The target is a DUF1036 domain-containing protein from Actinomycetes, possibly just one domain of it. The binder is a nanobody of 125 residues.

Target sequence: MGLYFQNSTSGTVWVAYAYSNSDCSSEGDPWSKKGWFQVAPSTEVKVRSGPVNGAKYFFFAENQDRSRSWSGEFTTQLPDRAFDWCWTTGSSDSRLLGMRKIIAPVTSIDHTINLT

Starting nanobody: EVQLLESGGGLVQPGGSLRLSCAASGRTFSIRHMGWFRQAPGKGREFVATISWSTGATYYGDSVKGRFTISRDNSKNTAYLQMNSLRAEDTAVYYCAAYVGGNGNLRNPSTFNYWGQGTQVTVSS

Structure prediction before any mutation:
Amino acid sequence: MGLYFQNSTSGTVWVAYAYSNSDCSSEGDPWSKKGWFQVAPSTEVKVRSGPVNGAKYFFFAENQDRSRSWSGEFTTQLPDRAFDWCWTTGSSDSRLLGMRKIIAPVTSIDHTINLT
Amino acid sequence: EVQLLESGGGLVQPGGSLRLSCAASGRTFSIRHMGWFRQAPGKGREFVATISWSTGATYYGDSVKGRFTISRDNSKNTAYLQMNSLRAEDTAVYYCAAYVGGNGNLRNPSTFNYWGQGTQVTVSS
């Protein structure tokens, strides 16, 4: 059970993802963001345990030299270091990057994003 | 508790084709990936191909890329390996393997939890 990322590219990819977190409600948005997960070529990584049926997540990913990214419309600040922040948290050393929405199927207890 | 049964091995001439099948039984709902590895005498297990059960993503060893195709039929819990343009160096025992979870390199035999008995493929004039 869980949310997985698979890397079908030839280079290392770094992943940040966002998940619902009621502890962040006092910050104005009940979401957390966490990164970075290193995903080597031909590898899968579980970033979150437990059933994901019908759940929403967001992610951003980029390769090692930032020549390629997997992004979307949901912007947030992401730092160049490990983090586990509420969605609204930022820093002076962050980039403003767009995350892509994930909706896990209601019929499955796990979900996988294949980075191609 | 996953059991794997390979079939389709045999003797074939160079340039020929074979199709291997691997039928899974038991707790098949737990399978995340299925793959093929091969072992020639005196060598370790070499990665051939892996397919993701949920996404259909495929991964190939460099020596077989372009010649071999892995596929799946989830309704039959079966993985297939279509081997074309066979060469003498493809001679080996081919093992089916299943991976049921966790983090892991999908090219590494130590990642896989369950193994079939192996089927011999011999490519000879």

The site is mostly strand, made of target residues Y4, Q6, N7, S42 through K46, D110, T112 and N114, with S8 and P41 in loops. Numbering runs sequentially along each chain, not by an antibody scheme. Every structure and outcome here comes from a prediction model, and nothing is measured in the lab.

Each candidate is compared with the parent, the best design so far. Mutations are always in the nanobody.

Q: What does N105D do in CDR3?

A: Predicted affinity is lower. N105 only grazes target S42 and T43, yet with aspartate there the model cannot place the nanobody confidently. A negative charge may be unwelcome near target E44, though such faint contacts leave the cause uncertain.

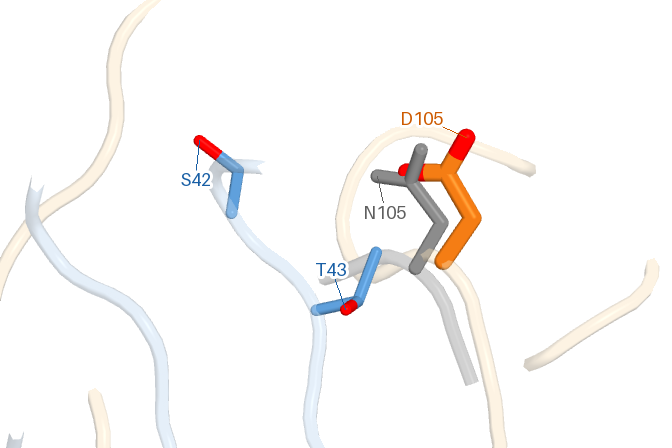
N105D beside target S42 and T43, with the old side chain gray, the new one orange and target residues blue. Here and below, any dashes link polar atoms that lie close in one sampled model; some don't hold up in repeat predictions, and the text doesn't count them.

Q: How does R32S in CDR1 fare?

A: It is predicted to be very damaging. R32 forms salt bridges with target E44 and D110, hydrogen bonds to T112 and packs against Y4. Serine has neither the charge nor the reach for that job, which probably explains why no reliable pose emerges.

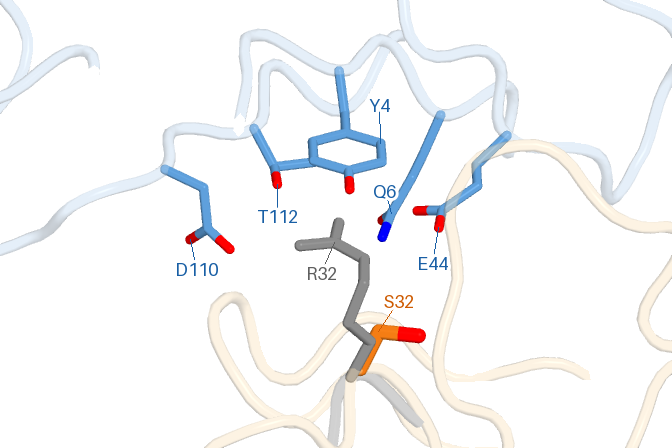
R32S laid onto the parent's pose, with target Y4, Q6, E44, D110 and T112.

Q: And H33D, next door?

A: This candidate is far less likely to bind, by the model. H33 rests against target E44 and hydrogen bonds to it. Aspartate would set one carboxylate against another, a plausible reason the docking becomes uncertain.

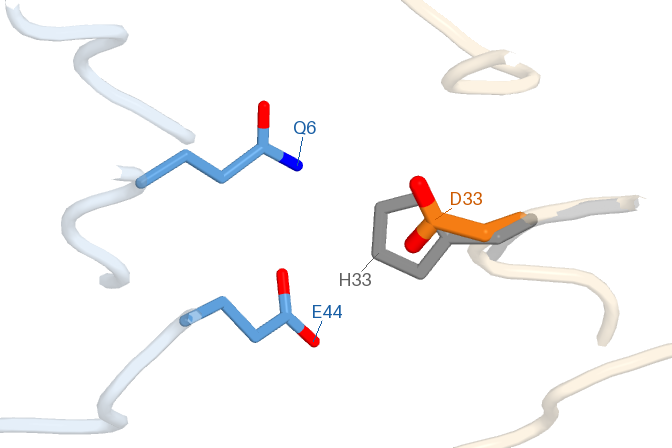
H33D laid onto the parent's pose, with target Q6 and E44.

Q: What happens with V100E in CDR3?

A: Predicted affinity is higher, and this becomes the parent. Neither valine nor glutamate keeps steady contact with the target. Nearby, the backbone of nanobody G102 gains a hydrogen bond to target E44, while nanobody Y99 stops packing against that residue. The benefit may come from a small rearrangement of the loop.

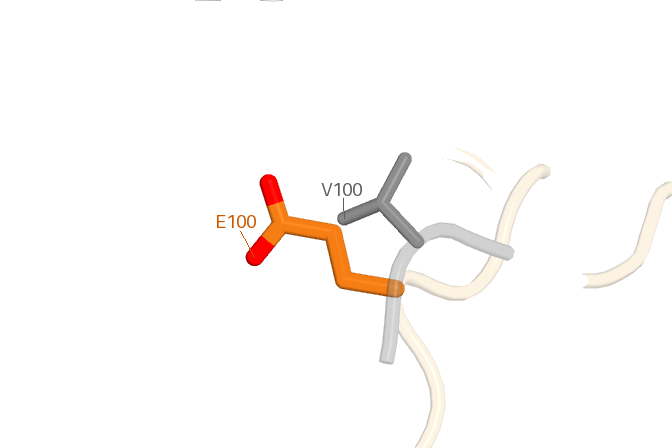
V100E, with no target residue close enough to draw.

Q: What about S110D, further along CDR3?

A: It is predicted to be tolerated, with essentially no change, so the parent stays. Nanobody position 110 has no lasting contact with the target as serine or aspartate, so the new charge presumably has little to attract or repel.

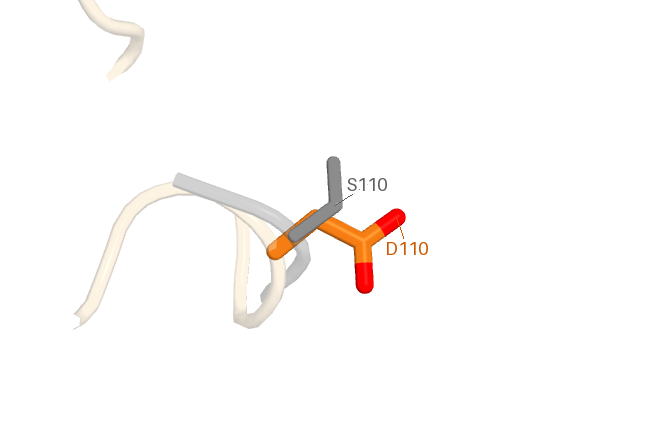
S110D, with no target residue within drawing range.

Q: How does the model judge G101Y?

A: Predicted affinity is much lower. G101, in CDR3, just brushes target Y4 and E44, and with tyrosine the model finds no convincing complex. The loop may need glycine's small size or its freedom to adopt unusual backbone angles.

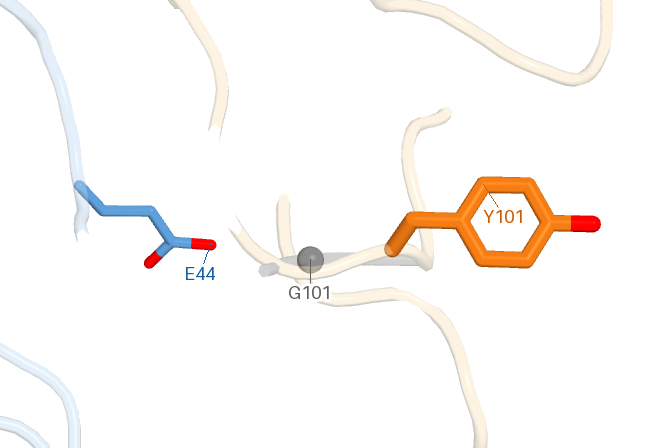
G101Y beside target E44.

Q: What does G102W do at the next position?

A: By the model, it makes the nanobody far less likely to bind. G102 hydrogen bonds to target E44 through its backbone, and the pose becomes unreliable with tryptophan. Adding a side chain probably crowds this close approach or changes the bend of the loop.

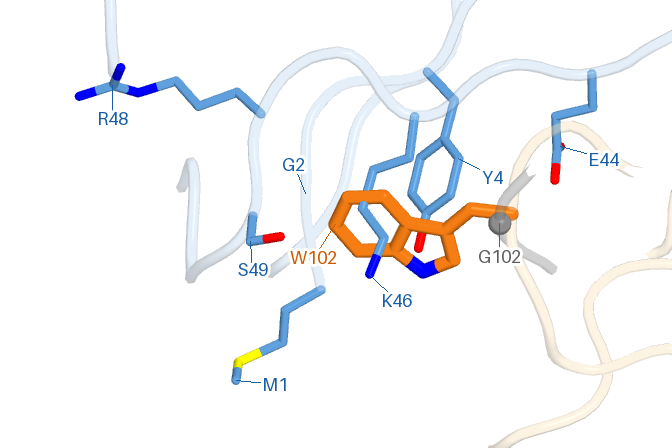
G102W laid onto the parent's pose, with nearby target residues including Y4, E44 and K46.

Q: How does W53L in CDR2 turn out?

A: It is predicted to be strongly advantageous, and the parent now carries W53L/V100E. Neither tryptophan nor leucine touches the target consistently, so the contacts do not explain the gain. A smaller side chain might help CDR2 settle, but that is a guess.

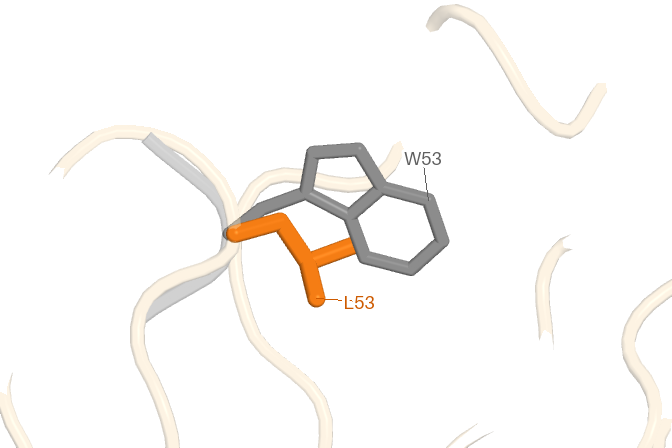
W53L, with no target residue near enough to show.

Q: What is the effect of Y99L in CDR3?

A: Predicted affinity is far lower. Y99 makes only slight contact with target E44, and leucine makes no steady contact at all. Nanobody R32 now packs on E44, but G102 loses its backbone hydrogen bond there. The aromatic ring may support the loop more than its light contact suggests.

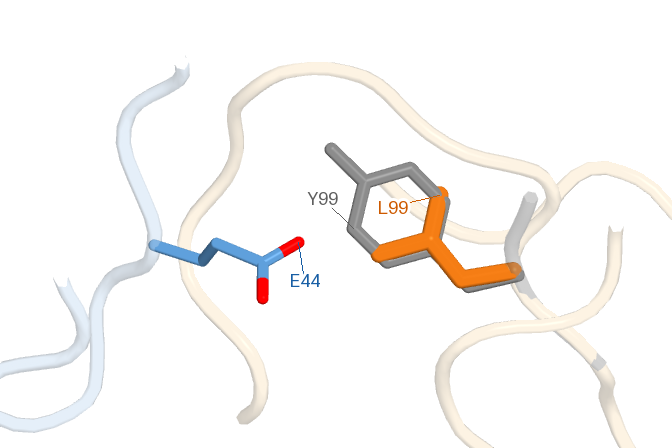
Y99L beside target E44.

Q: What about L106S, also in CDR3?

A: The mutation is predicted to be severely damaging. L106 packs against target S42, and their backbones hydrogen bond. Serine could make the same backbone bond in principle, yet no dependable pose remains, suggesting that leucine's nonpolar bulk helps hold this stretch in place.

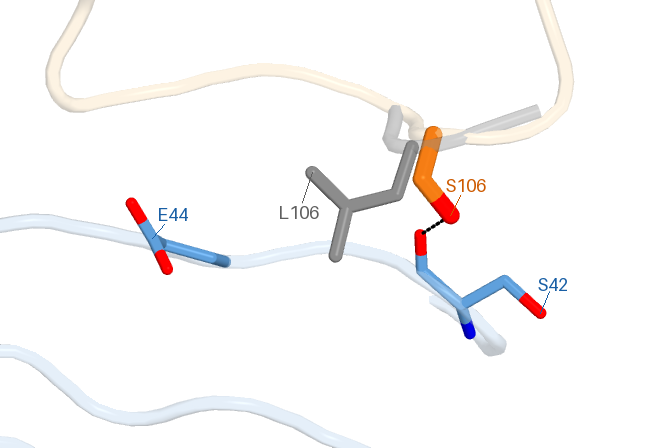
L106S with target S42 and E44.

Q: How does G102A compare with the parent?

A: It is much less likely to bind, by the model. Alanine adds only a methyl group where the glycine backbone bonds to target E44, and the model still loses confidence in the complex. Either there is no spare room, or the backbone needs a shape that favors glycine.

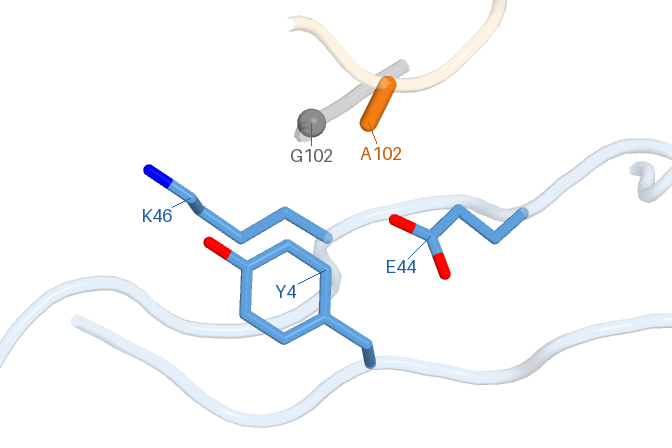
G102A with target Y4, E44 and K46.

Q: And G102M?

A: Predicted affinity is again far lower, with no trustworthy pose. Methionine is flexible, but bending its side chain cannot restore glycine's compactness or backbone freedom, which the bond to target E44 seems to need.

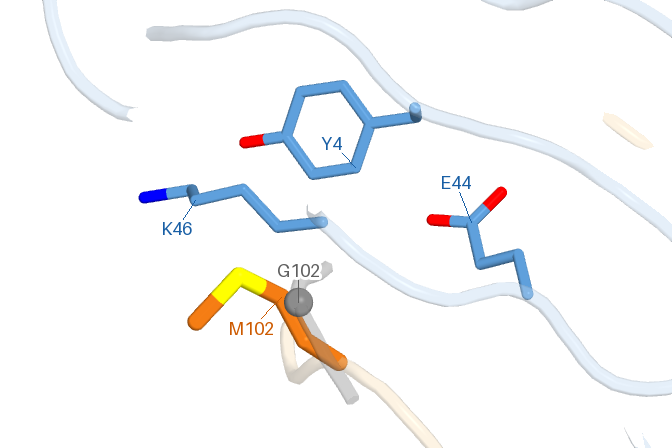
G102M with target Y4, E44 and K46.

Q: What does N103L do in CDR3?

A: The model predicts it to be highly damaging. N103 packs on target V45 and hydrogen bonds to the backbone of K46. Leucine is similar in size, but its side chain cannot hydrogen bond. Losing the amide is a likely reason the placement turns uncertain.

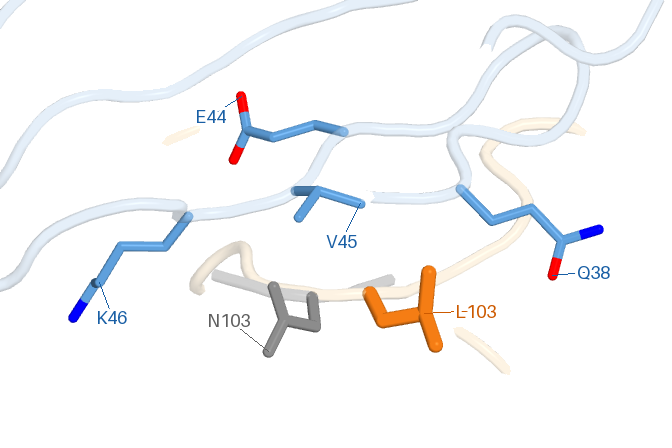
N103L with target Q38, E44, V45 and K46.

Q: Back in CDR1, how does R32N fare?

A: This candidate is far less likely to bind, by the model, and has no settled pose. Asparagine can hydrogen bond, but it is short and neutral and cannot replace arginine's salt bridges to target E44 and D110. Polarity alone appears insufficient.

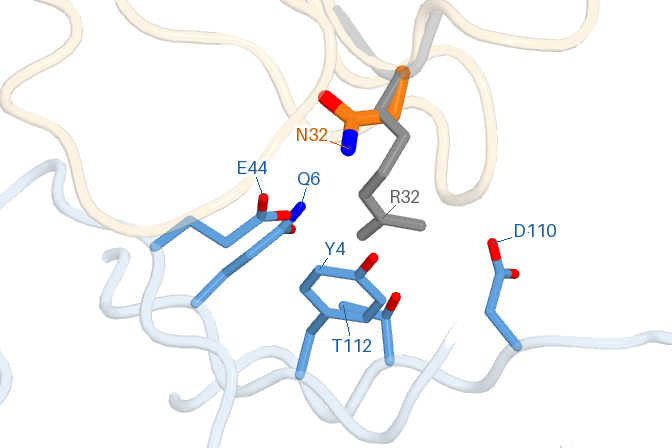
R32N laid onto the parent's pose, with target Y4, Q6, E44, D110 and T112.

Q: What about R32F?

A: Predicted affinity is much lower here too, and the docking is unreliable. Phenylalanine could conceivably pack on target Y4 as arginine does, but offers no polar partner to E44, D110 or T112. All three replacements point to a need for a long, positively charged side chain.

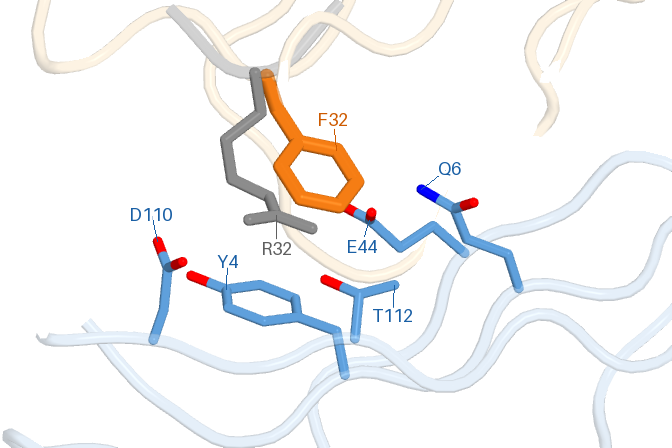
R32F laid onto the parent's pose, with target Y4, Q6, E44, D110 and T112.

Q: How does Y99W turn out?

A: It is predicted to be advantageous, giving a parent with W53L/Y99W/V100E. Tryptophan packs against target E44, which tyrosine only skims in the previous parent. Together with the leucine result, this suggests that a broad aromatic surface suits the position.

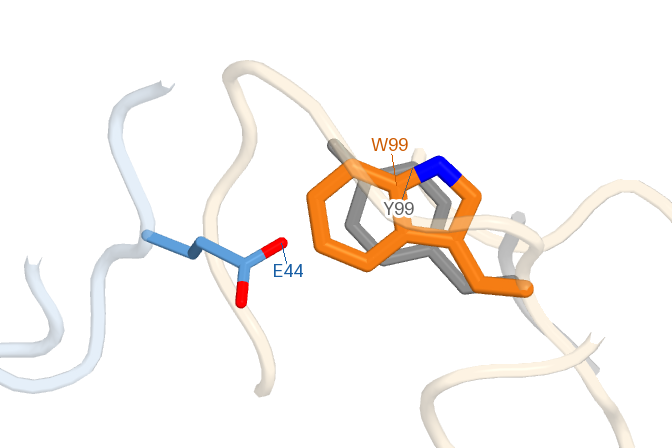
Y99W beside target E44.

Q: What does G102W do in this new parent?

A: It remains far less likely to bind, by the model. The parent still uses the G102 backbone to bond to target E44, and tryptophan again leaves no credible pose. The apparent need for glycine persists despite the mutations elsewhere.

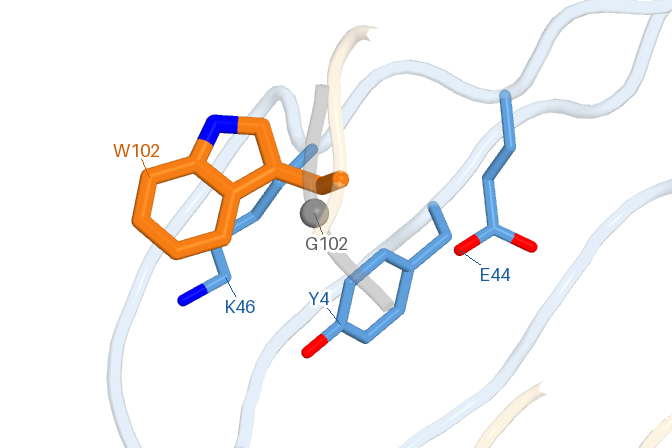
G102W in the updated parent, with target Y4, E44 and K46.

Q: What happens with W99R?

A: Predicted affinity is lower, so tryptophan stays. Arginine trades packing on target E44 for a salt bridge to it. Nanobody H33 moves its hydrogen bond from E44 to target Q6, and N103 gains packing on V45, but G102 loses its backbone bond to E44. The new charge pair seems not to repay the disruption around that glutamate.

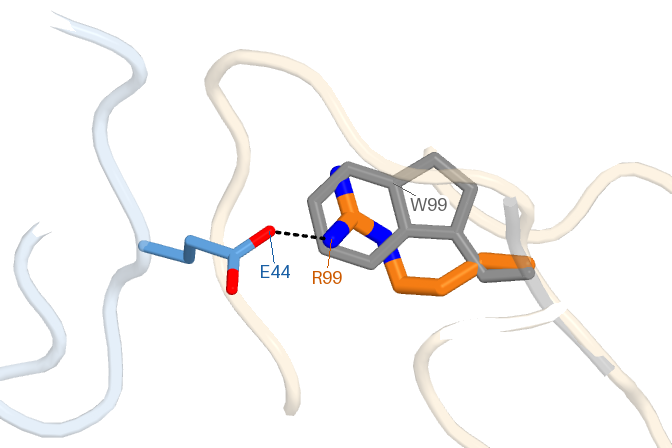
W99R beside target E44.

The best design overall carries W53L/Y99W/V100E. Its modelled interface is confident, and by the model it is far more likely to bind than the starting nanobody.

Final nanobody: EVQLLESGGGLVQPGGSLRLSCAASGRTFSIRHMGWFRQAPGKGREFVATISLSTGATYYGDSVKGRFTISRDNSKNTAYLQMNSLRAEDTAVYYCAAWEGGNGNLRNPSTFNYWGQGTQVTVSS

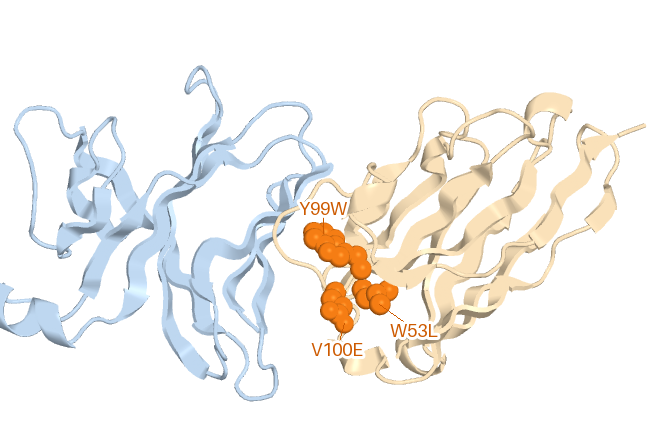
The whole final complex, with the target pale blue, the nanobody pale orange and the side chains that differ from the start as orange spheres.

So what does this target want? The predictions favor a binder organized around target E44. On the nanobody, that means a long, positive R32 reaching both E44 and target D110, a hydrogen-bonding H33, and a large aromatic at 99, with tryptophan the best of those tried.

They also favor a CDR3 that lies closely along the target strand from S42 to K46. Keep glycine at 101 and 102, the amide of N103 and the nonpolar side chain of L106. Nanobody G104 and L106 pair their backbones with target E44 and S42, and R107 hydrogen bonds to S42. On the CDR2 side, S52 and T55 bond to target Q6 and Y59 to target S8, although these three, like G104 and R107, go untested by mutation.

Away from direct contact, the model prefers leucine at 53 and glutamate at 100. It disfavors aspartate at 33 or 105, added bulk at the two tested glycines, and swaps that cost the G102 backbone its bond to target E44, even when they bring a new salt bridge.